An isoleucine on an exposed helix sat at the middle of the binding site, with acidic side chains on one side and a glutamine on the other. The target was a DUF1841 family protein from Candidatus Campbellbacteria, possibly a single domain of it, and the binder was a nanobody, numbered here sequentially along its chain.

Target sequence: MQMSEKKNGKKQPFHEVILGKMREQIEHLPTAQAEADMRKYGTILRESKLPSDKIDEIVIAIALMNQSIPEHYDTKAKNYLKKLTAKITAEIK

Starting nanobody: QVQLQESGGGLVQAGGSLRLSCAASGRILRILQMGWYRQAPGKERELVATIRSSGRIKYADSVRGRFTIARDNAKNTVYLQMNSLNPEDTAVYYCNAVVLPEEEPFAQAYWGQGTQVTVSS

This is the structural model for those sequences.
């Protein structure tokens, strides 16, 4: 997977690409399409075998995504992202 | 129930220095990352510097070499030493922490109220 916006042409790690796709959905919340795509990419991330040394980076990124979603939006994404961080954090233990 | 307390902002002449501090308090199991963002009038909030629990540090290109982030783990405190300030550094600086609270099984991001940094020419 390649991000066309990279000036040096560097490839991004798989988890960074998926996090980017999840981030893209925030601009379109709370549409049904954006809710579905957030869950689709979050499921891909959760089901991948993530290196243990990347878990904190991933959890940090998801927590920051959640906070960027306005609290007054009528969206299920905020609860989904909380649960996702919980499930991924549990793998550290 | 996690609070961030910022200090150290103010007015300074171009070329001068300031040191910002931010202490995290409350019921904290683990701090995953602390850092600083800034927002100038009419602009979006941008990353300035972050430090992860691992010690990994990241800087925005615009501050690299002039700003230094440091952490005191015993005090749950992060510092931003800002040297060679110029008027483009004028902004509200926000402390940020990504925290795993004791009572909740998921990571959350917290922000301070912001501290004004004004650099006069």
């Amino acid at each position: 997977m390649q991000m066309s916006e990279k000036k040096n042409g560097k490839k991004q790690p798989f988890h960074e690409v998926i996090l980017g796709k999840m981030r893209e959905q925030i601009e379109h919340l709370p549409t049904a399409q954006a809710e579905a795509d957030m869950r689709k990419y979050g499921t891909i991330l959760r089901e991948s075998k993530l290196p243990s040394d990347k878990i904190d980076e991933i959890v940090i990124a998801i927590a920051l995504m959640n906070q960027s979603i306005p609290e007054h939006y009528d969206t299920k994404a905020k609860n989904y992202l909380k649960k996702l961080t919980a499930k991924i954090t549990a793998e550290i233990k | 129930q996690v609070q961030l307390q910022e200090s150290g902002g103010g007015l300074v002449q171009a070329g001068g220095s300031l040191r910002l501090s931010c202490a995290a308090s409350g019921r904290i199991l683990r701090i995953l990352q602390m850092g600083w963002y800034r927002q100038a009038p009419g602009k979006e909030r941008e990353l300035v510097a972050t430090i992860r629990s691992s010690g990994r540090i990241k800087y925005a290109d615009s501050v690299r070499g002039r700003f230094t982030i440091a952490r005191d783990n015993a005090k749950n405190t992060v510092y931003l030493q800002m040297n060679s300030l110029n008027p483009e550094d004028t902004a509200v600086y926000y402390c940020n922490a990504v925290v795993l609270p004791e009572e909740e099984p998921f990571a959350q991001a917290y922000w301070g109220q912001g501290t004004q940094v004004t650099v006069s020419s």

In the starting design, all three of the binder's CDR loops met that isoleucine, the target's Ile60. CDR1 and CDR2 also reached the target's Asp56 and Glu57, while CDR3 extended to its Gln67 and to the helix running through Lys82 and Thr89. All structures were computed, and the effect of each change was judged from the predicted interface rather than measured.

The first variant combined Gln33Leu in CDR1 with Ala109Gln in CDR3. Gln33 had packed on the target's Ile60, and Ala109 had lain against its Gln67, hydrogen bonding through the backbone. The variant ranked lower than the start. Leu33 kept the packing, and Gln109 bonded to Gln67 and reached the target's Leu64. However, binder Ala107 and framework Trp111 lost hydrogen bonds to the target's Thr85 and Gln67, respectively, suggesting that the loop had shifted.

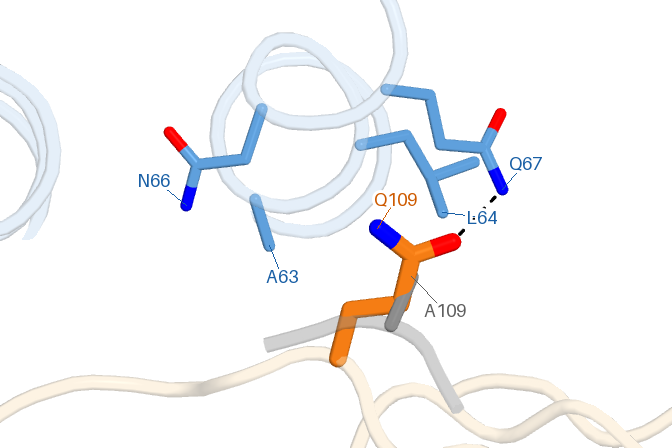
Ala109Gln is shown with target Ala63, Leu64, Asn66 and Gln67, with the old side chain gray, the new one orange and the target's residues blue. Here and below, any dashes link polar atoms that lie close in one sampled model; the text goes by what most predictions agree on, which may be fewer bonds.

Arg56Ala in CDR2 was paired with Phe106Leu in CDR3. The binder's Arg56 had only grazed the target's Glu57, whereas Phe106 had rested on its Lys82 and Ala86. This pair ranked worse. The model could not place the binder reliably, perhaps because leucine offered less flat surface than the ring.

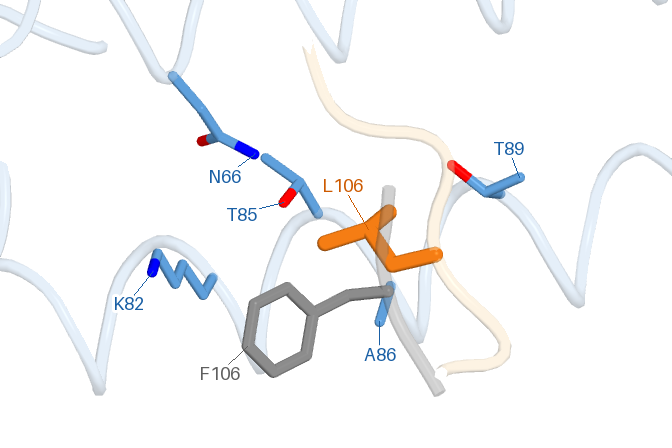
Phe106Leu is shown with target Lys82, Thr85 and Ala86.

Arg52Lys and Ala109Leu altered the CDR2 arginine, which packed on the target's Ile60 and formed a salt bridge with its Glu57, and the alanine beside its Gln67. The ranking fell. Lys52 kept the charge but not the bridge. Leu109 packed on Gln67 without the backbone bond, while binder Trp111 lost Gln67 and Val98 lost the target's Leu64, possibly through crowding.

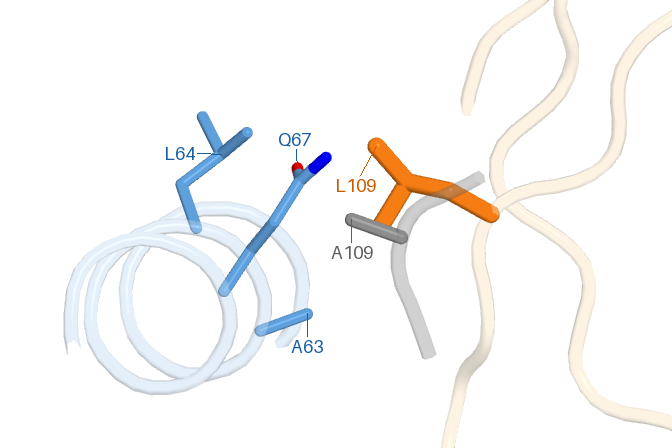
Ala109Leu is shown with target Ala63, Leu64 and Gln67.

Phe106Leu returned with Ala109His, changing the CDR3 contacts with the target's Lys82, Ala86 and Gln67. The variant ranked far lower. Its placement was uncertain, so the two effects could not be separated.

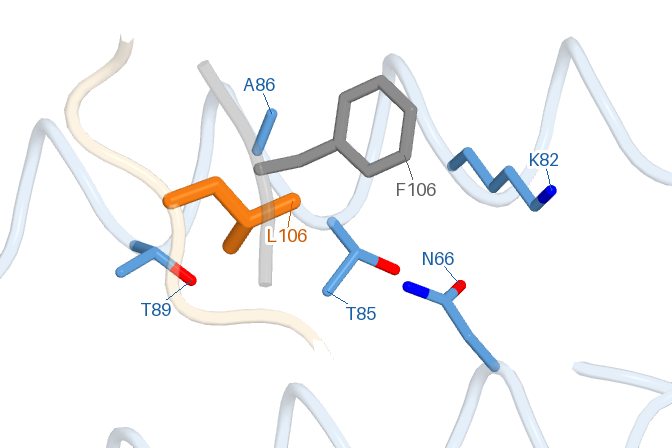
Phe106Leu is shown near target Lys82, Ala86 and Thr89.

Asn96Pro and Ala109Glu replaced a CDR3 asparagine that skimmed the target's Leu64 and Gln67, along with the alanine bonded to Gln67. Together they ranked far worse. No dependable arrangement emerged. Proline lacks a backbone amide hydrogen and may have disturbed the base of the loop, or glutamate may have fitted poorly.

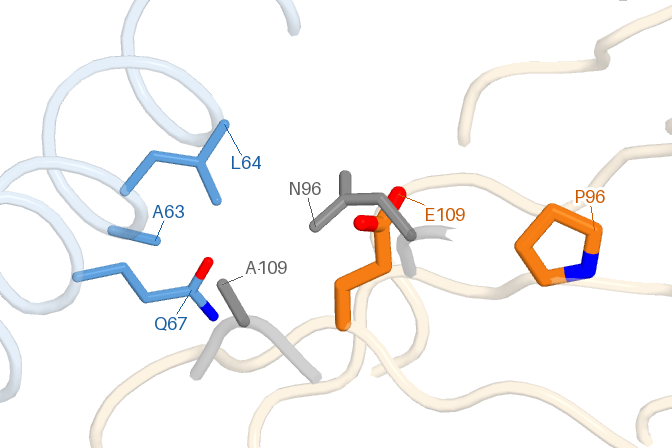
Ala109Glu and Asn96Pro are shown with target Ala63, Leu64 and Gln67.

In Arg52Ile with Phe106Met, aliphatic side chains replaced the arginine bridging to the target's Glu57 and the ring on its Lys82 and Ala86. The result ranked lower. The complex was poorly defined, consistent with flexible methionine being an inadequate substitute for the ring, though the other change could have contributed.

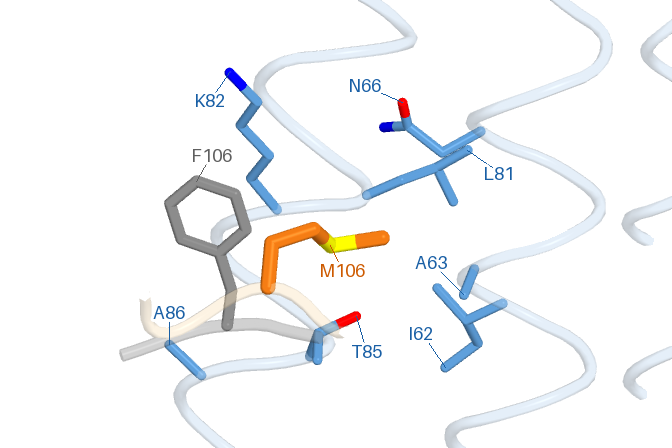
Phe106Met is shown with target Asn66, Lys82, Thr85 and Ala86.

Arg30Phe in CDR1 came with Tyr110Met in CDR3. Arg30 had formed a salt bridge with the target's Asp56, and Tyr110 had brushed its Gln67. This variant ranked far worse. The model found no convincing fit, and loss of the charge pair was a plausible cause.

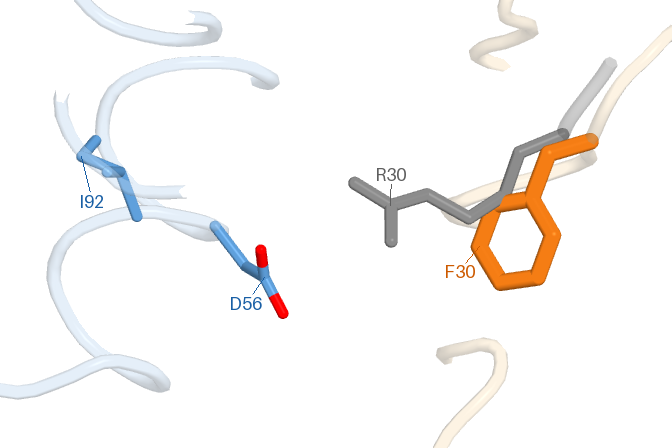
Arg30Phe is shown with target Asp56 and Ile92.

Ser53Thr and Arg56Ile both lay in CDR2, where the serine hydrogen bonded to the target's Asp56 and the arginine lightly touched its Glu57. The ranking was essentially unchanged, and the start remained the running best. Neither new residue held a steady contact, and binder Ala109 lost its backbone bond to the target's Gln67. These interactions were apparently dispensable here.

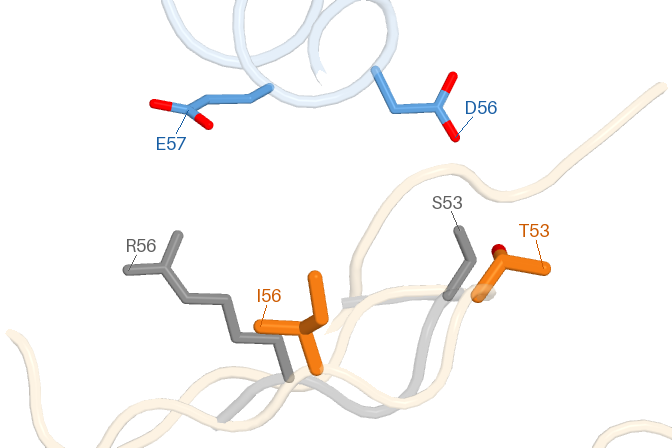
Ser53Thr and Arg56Ile are shown with target Asp56 and Glu57.

Arg30Leu was combined with Pro105Val, replacing the salt bridge partner of the target's Asp56 and a CDR3 proline at the margin of its Ala86. The pair ranked far lower. The binder again had no reliable position. Like phenylalanine, leucine could not pair with a carboxylate, which strengthened the case for arginine without isolating its effect.

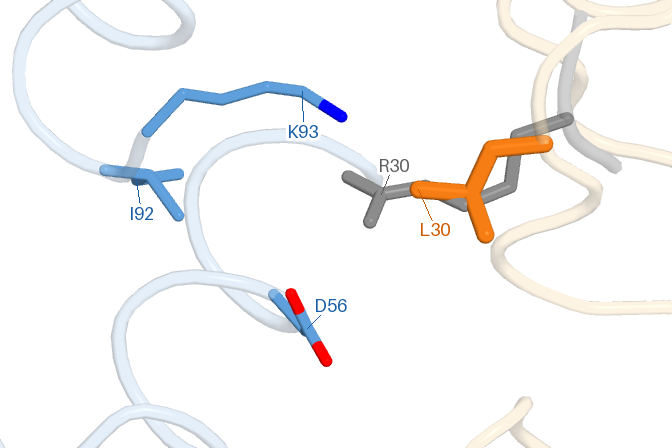
Arg30Leu is shown with target Asp56, Ile92 and Lys93.

Phe106Ala and Ala109Lys shrank the side chain on the target's Lys82 and Ala86 and lengthened the one on its Gln67. A far worse ranking followed. The contacts could not be resolved, but alanine would have left most of the ring's surface uncovered.

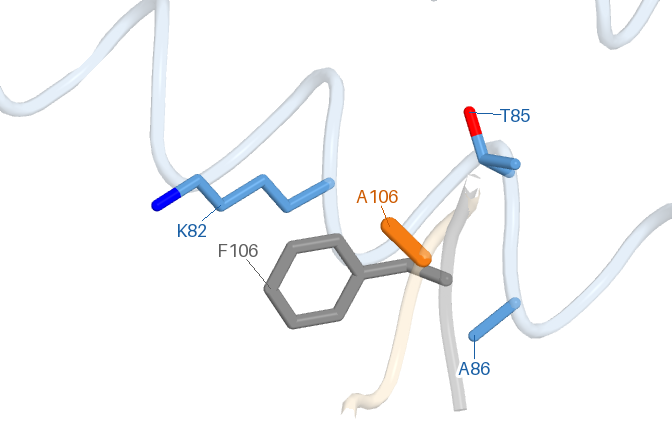
Phe106Ala is shown with target Lys82, Thr85 and Ala86.

Arg52Asn with Ala109Tyr shortened the residue spanning the target's Glu57 and Ile60 and placed a ring where alanine had met its Gln67. It ranked far lower. The predicted placement was doubtful, perhaps because tyrosine was too bulky for a position where the backbone approached the target.

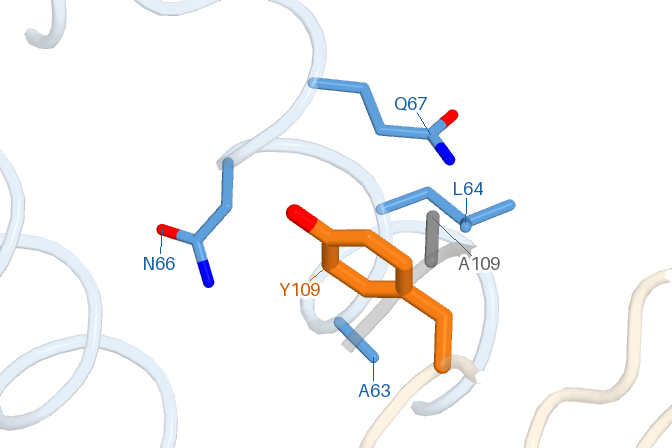
Ala109Tyr is shown with target Ala63, Leu64, Asn66 and Gln67.

Arg52Lys was tried again, now with Ala107Thr in CDR3. Arg52 had bridged to the target's Glu57, and the Ala107 backbone had bonded to its Thr85. The variant ranked worse. Lys52 touched only the target's Ile60, and Thr107 traded its bond for packing on the target's Val59. Binder Phe106 left Lys82 and Ala109 left Gln67, as though the branched side chain had displaced the loop.

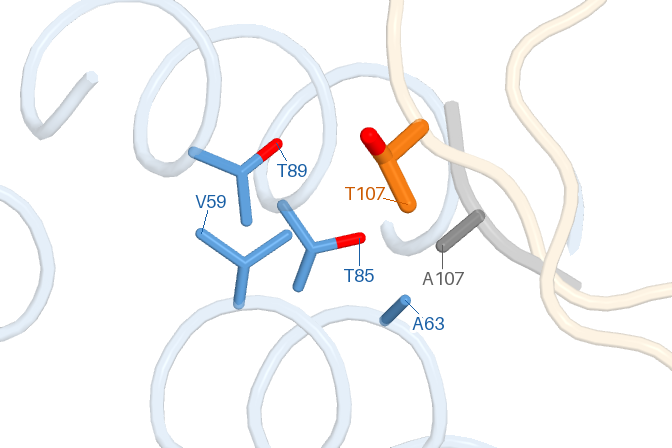
Ala107Thr is shown with target Val59, Ala63, Thr85 and Thr89.

Arg52Gly removed the side chain lying on the target's Glu57 and Ile60, while Tyr110Trp enlarged the ring at the edge of its Gln67. This variant ranked about level with the start and was not adopted. Neither new residue made a lasting contact, although binder Ala107 gained packing on the target's Thr85. Arg52 thus seemed nonessential, and earlier losses involving it may have owed more to the accompanying changes.

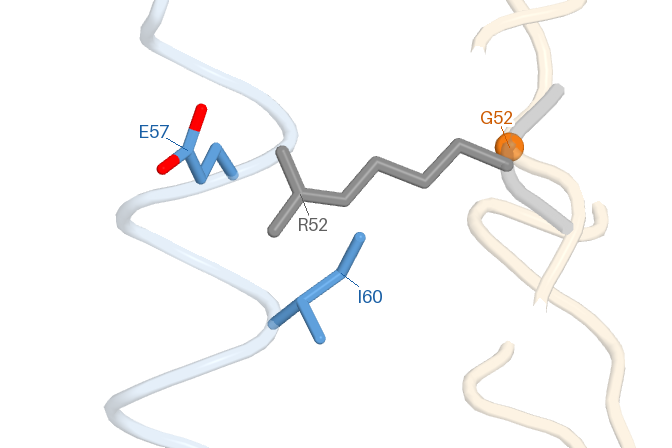
Arg52Gly is shown with target Glu57 and Ile60.

Val98Phe and Ala107Leu enlarged two CDR3 residues, one packed on the target's Ile60 and Leu64 and the other bonded to its Thr85. They ranked far worse. The model settled on no clear complex, probably because one or both lacked room against the helices.

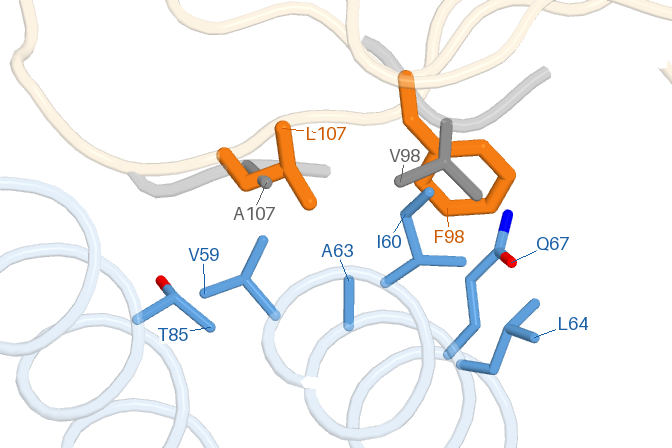
Val98Phe and Ala107Leu are shown with target Val59, Ile60, Leu64 and Thr85.

Ser53Thr was next paired with Phe106Leu, altering the hydrogen bond donor to the target's Asp56 and the ring on its Lys82 and Ala86. The ranking dropped sharply, and the binder's position became uncertain. Because Ser53Thr had been tolerated in another pairing, loss of the ring was the likelier cause.

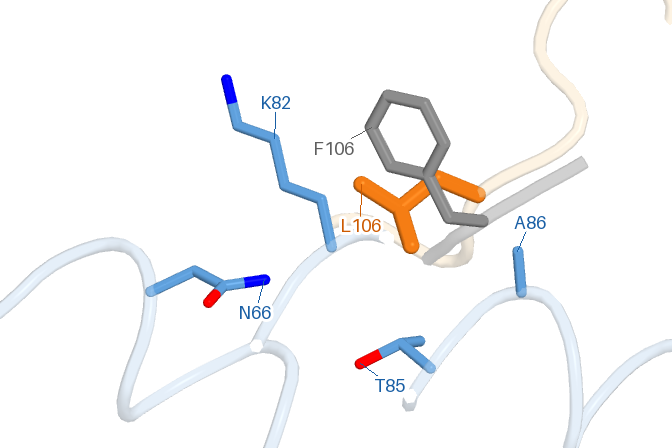
Phe106Leu is shown with target Asn66, Lys82, Thr85 and Ala86.

Leu32Phe in CDR1 came with Gln108Leu in CDR3. Leu32 had packed on the target's Val59 and Ile60, and Gln108 had just reached its Ala63. The variant ranked higher and became the running best. Phe32 kept both contacts and added the target's Asp56 and Ile92, while Leu108 lightly touched its Ala63 and Lys82. The broader ring probably covered this largely hydrophobic patch more fully, although neither change was tested alone.

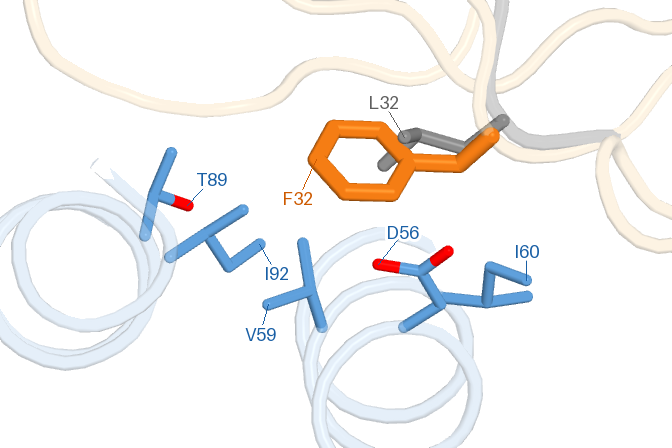
Leu32Phe is shown with target Asp56, Val59, Ile60, Thr89 and Ile92.

On that background, Leu100Met and Pro105Gly changed CDR3 residues that now only grazed the target's Thr89 and Ala86, respectively. This pair ranked better still and was carried forward. Met100 packed on Thr89, Gly105 stayed peripheral, and binder Ala107 gained packing on the target's Thr85. Methionine's reach, glycine's flexibility or both may have let the loop settle against the helix.

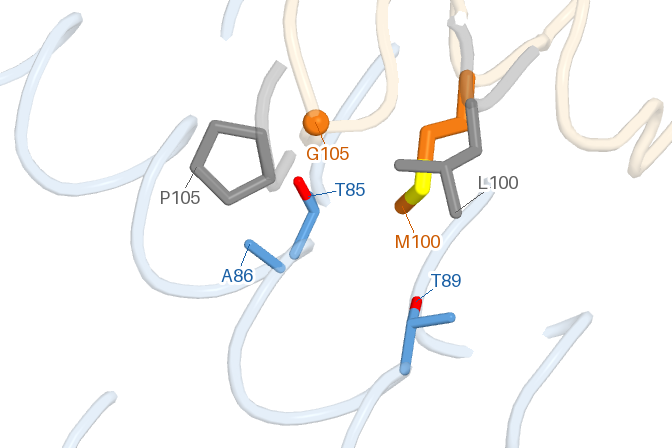
Leu100Met and Pro105Gly are shown with target Thr85, Ala86 and Thr89.

Phe32Met and Arg52Phe were then made in the running best. Phe32 lay on the target's Asp56, Val59 and Ile60, and Arg52 on its Glu57 and Ile60. The variant ranked far lower and was discarded. Met32 kept the same partners, Phe52 retained only Ile60, and the binder's Arg56 gained a salt bridge with Glu57. These modest differences did not explain so large a fall.

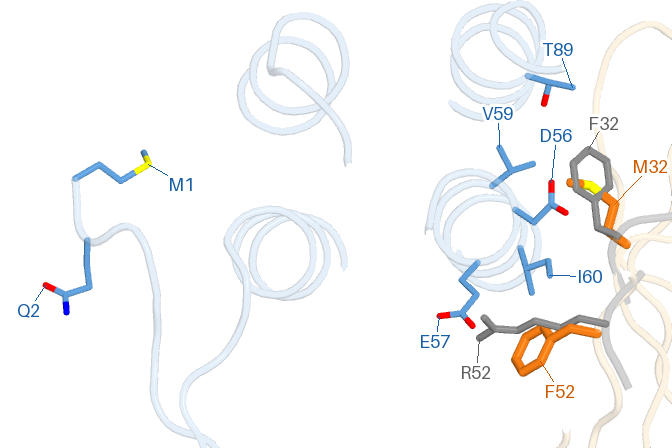
Phe32Met and Arg52Phe are shown with target Asp56, Glu57, Val59 and Ile60.

The best design overall carried Leu32Phe, Leu100Met, Pro105Gly and Gln108Leu. It ranked far higher than the start, and its interface was predicted with moderate confidence.

Final nanobody: QVQLQESGGGLVQAGGSLRLSCAASGRILRIFQMGWYRQAPGKERELVATIRSSGRIKYADSVRGRFTIARDNAKNTVYLQMNSLNPEDTAVYYCNAVVMPEEEGFALAYWGQGTQVTVSS

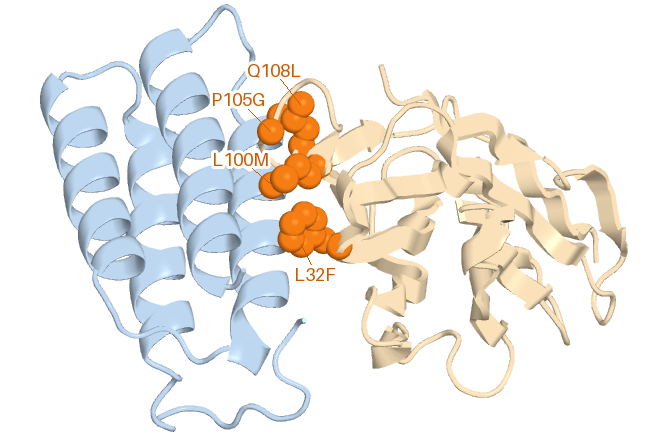
The final complex is shown with the target pale blue, the binder pale orange and side chains that differ from the start as orange spheres.

The predictions favored a binder that covered the target's Val59 and Ile60 with a phenylalanine at position 32, supported on Ile60 by Gln33, Arg52 and a compact Val98. Beside this patch, they favored Arg30 paired with the target's Asp56. Along the other helix, the preferred set was an aromatic Phe106 and Leu108 against the target's Lys82, Met100 on its Thr89, and a flexible Gly105 in the loop. Small alanines at binder positions 107 and 109 suited the close approach to the target's Thr85 and Gln67, with framework Trp111 also bonding to Gln67.

The changes to avoid were a hydrophobic residue at binder position 30, loss of the ring at 106, and larger side chains at 98, 107 or 109. CDR2 appeared more tolerant, though not of every combination. Since all changes were made in pairs, each of these predicted preferences remained an inference.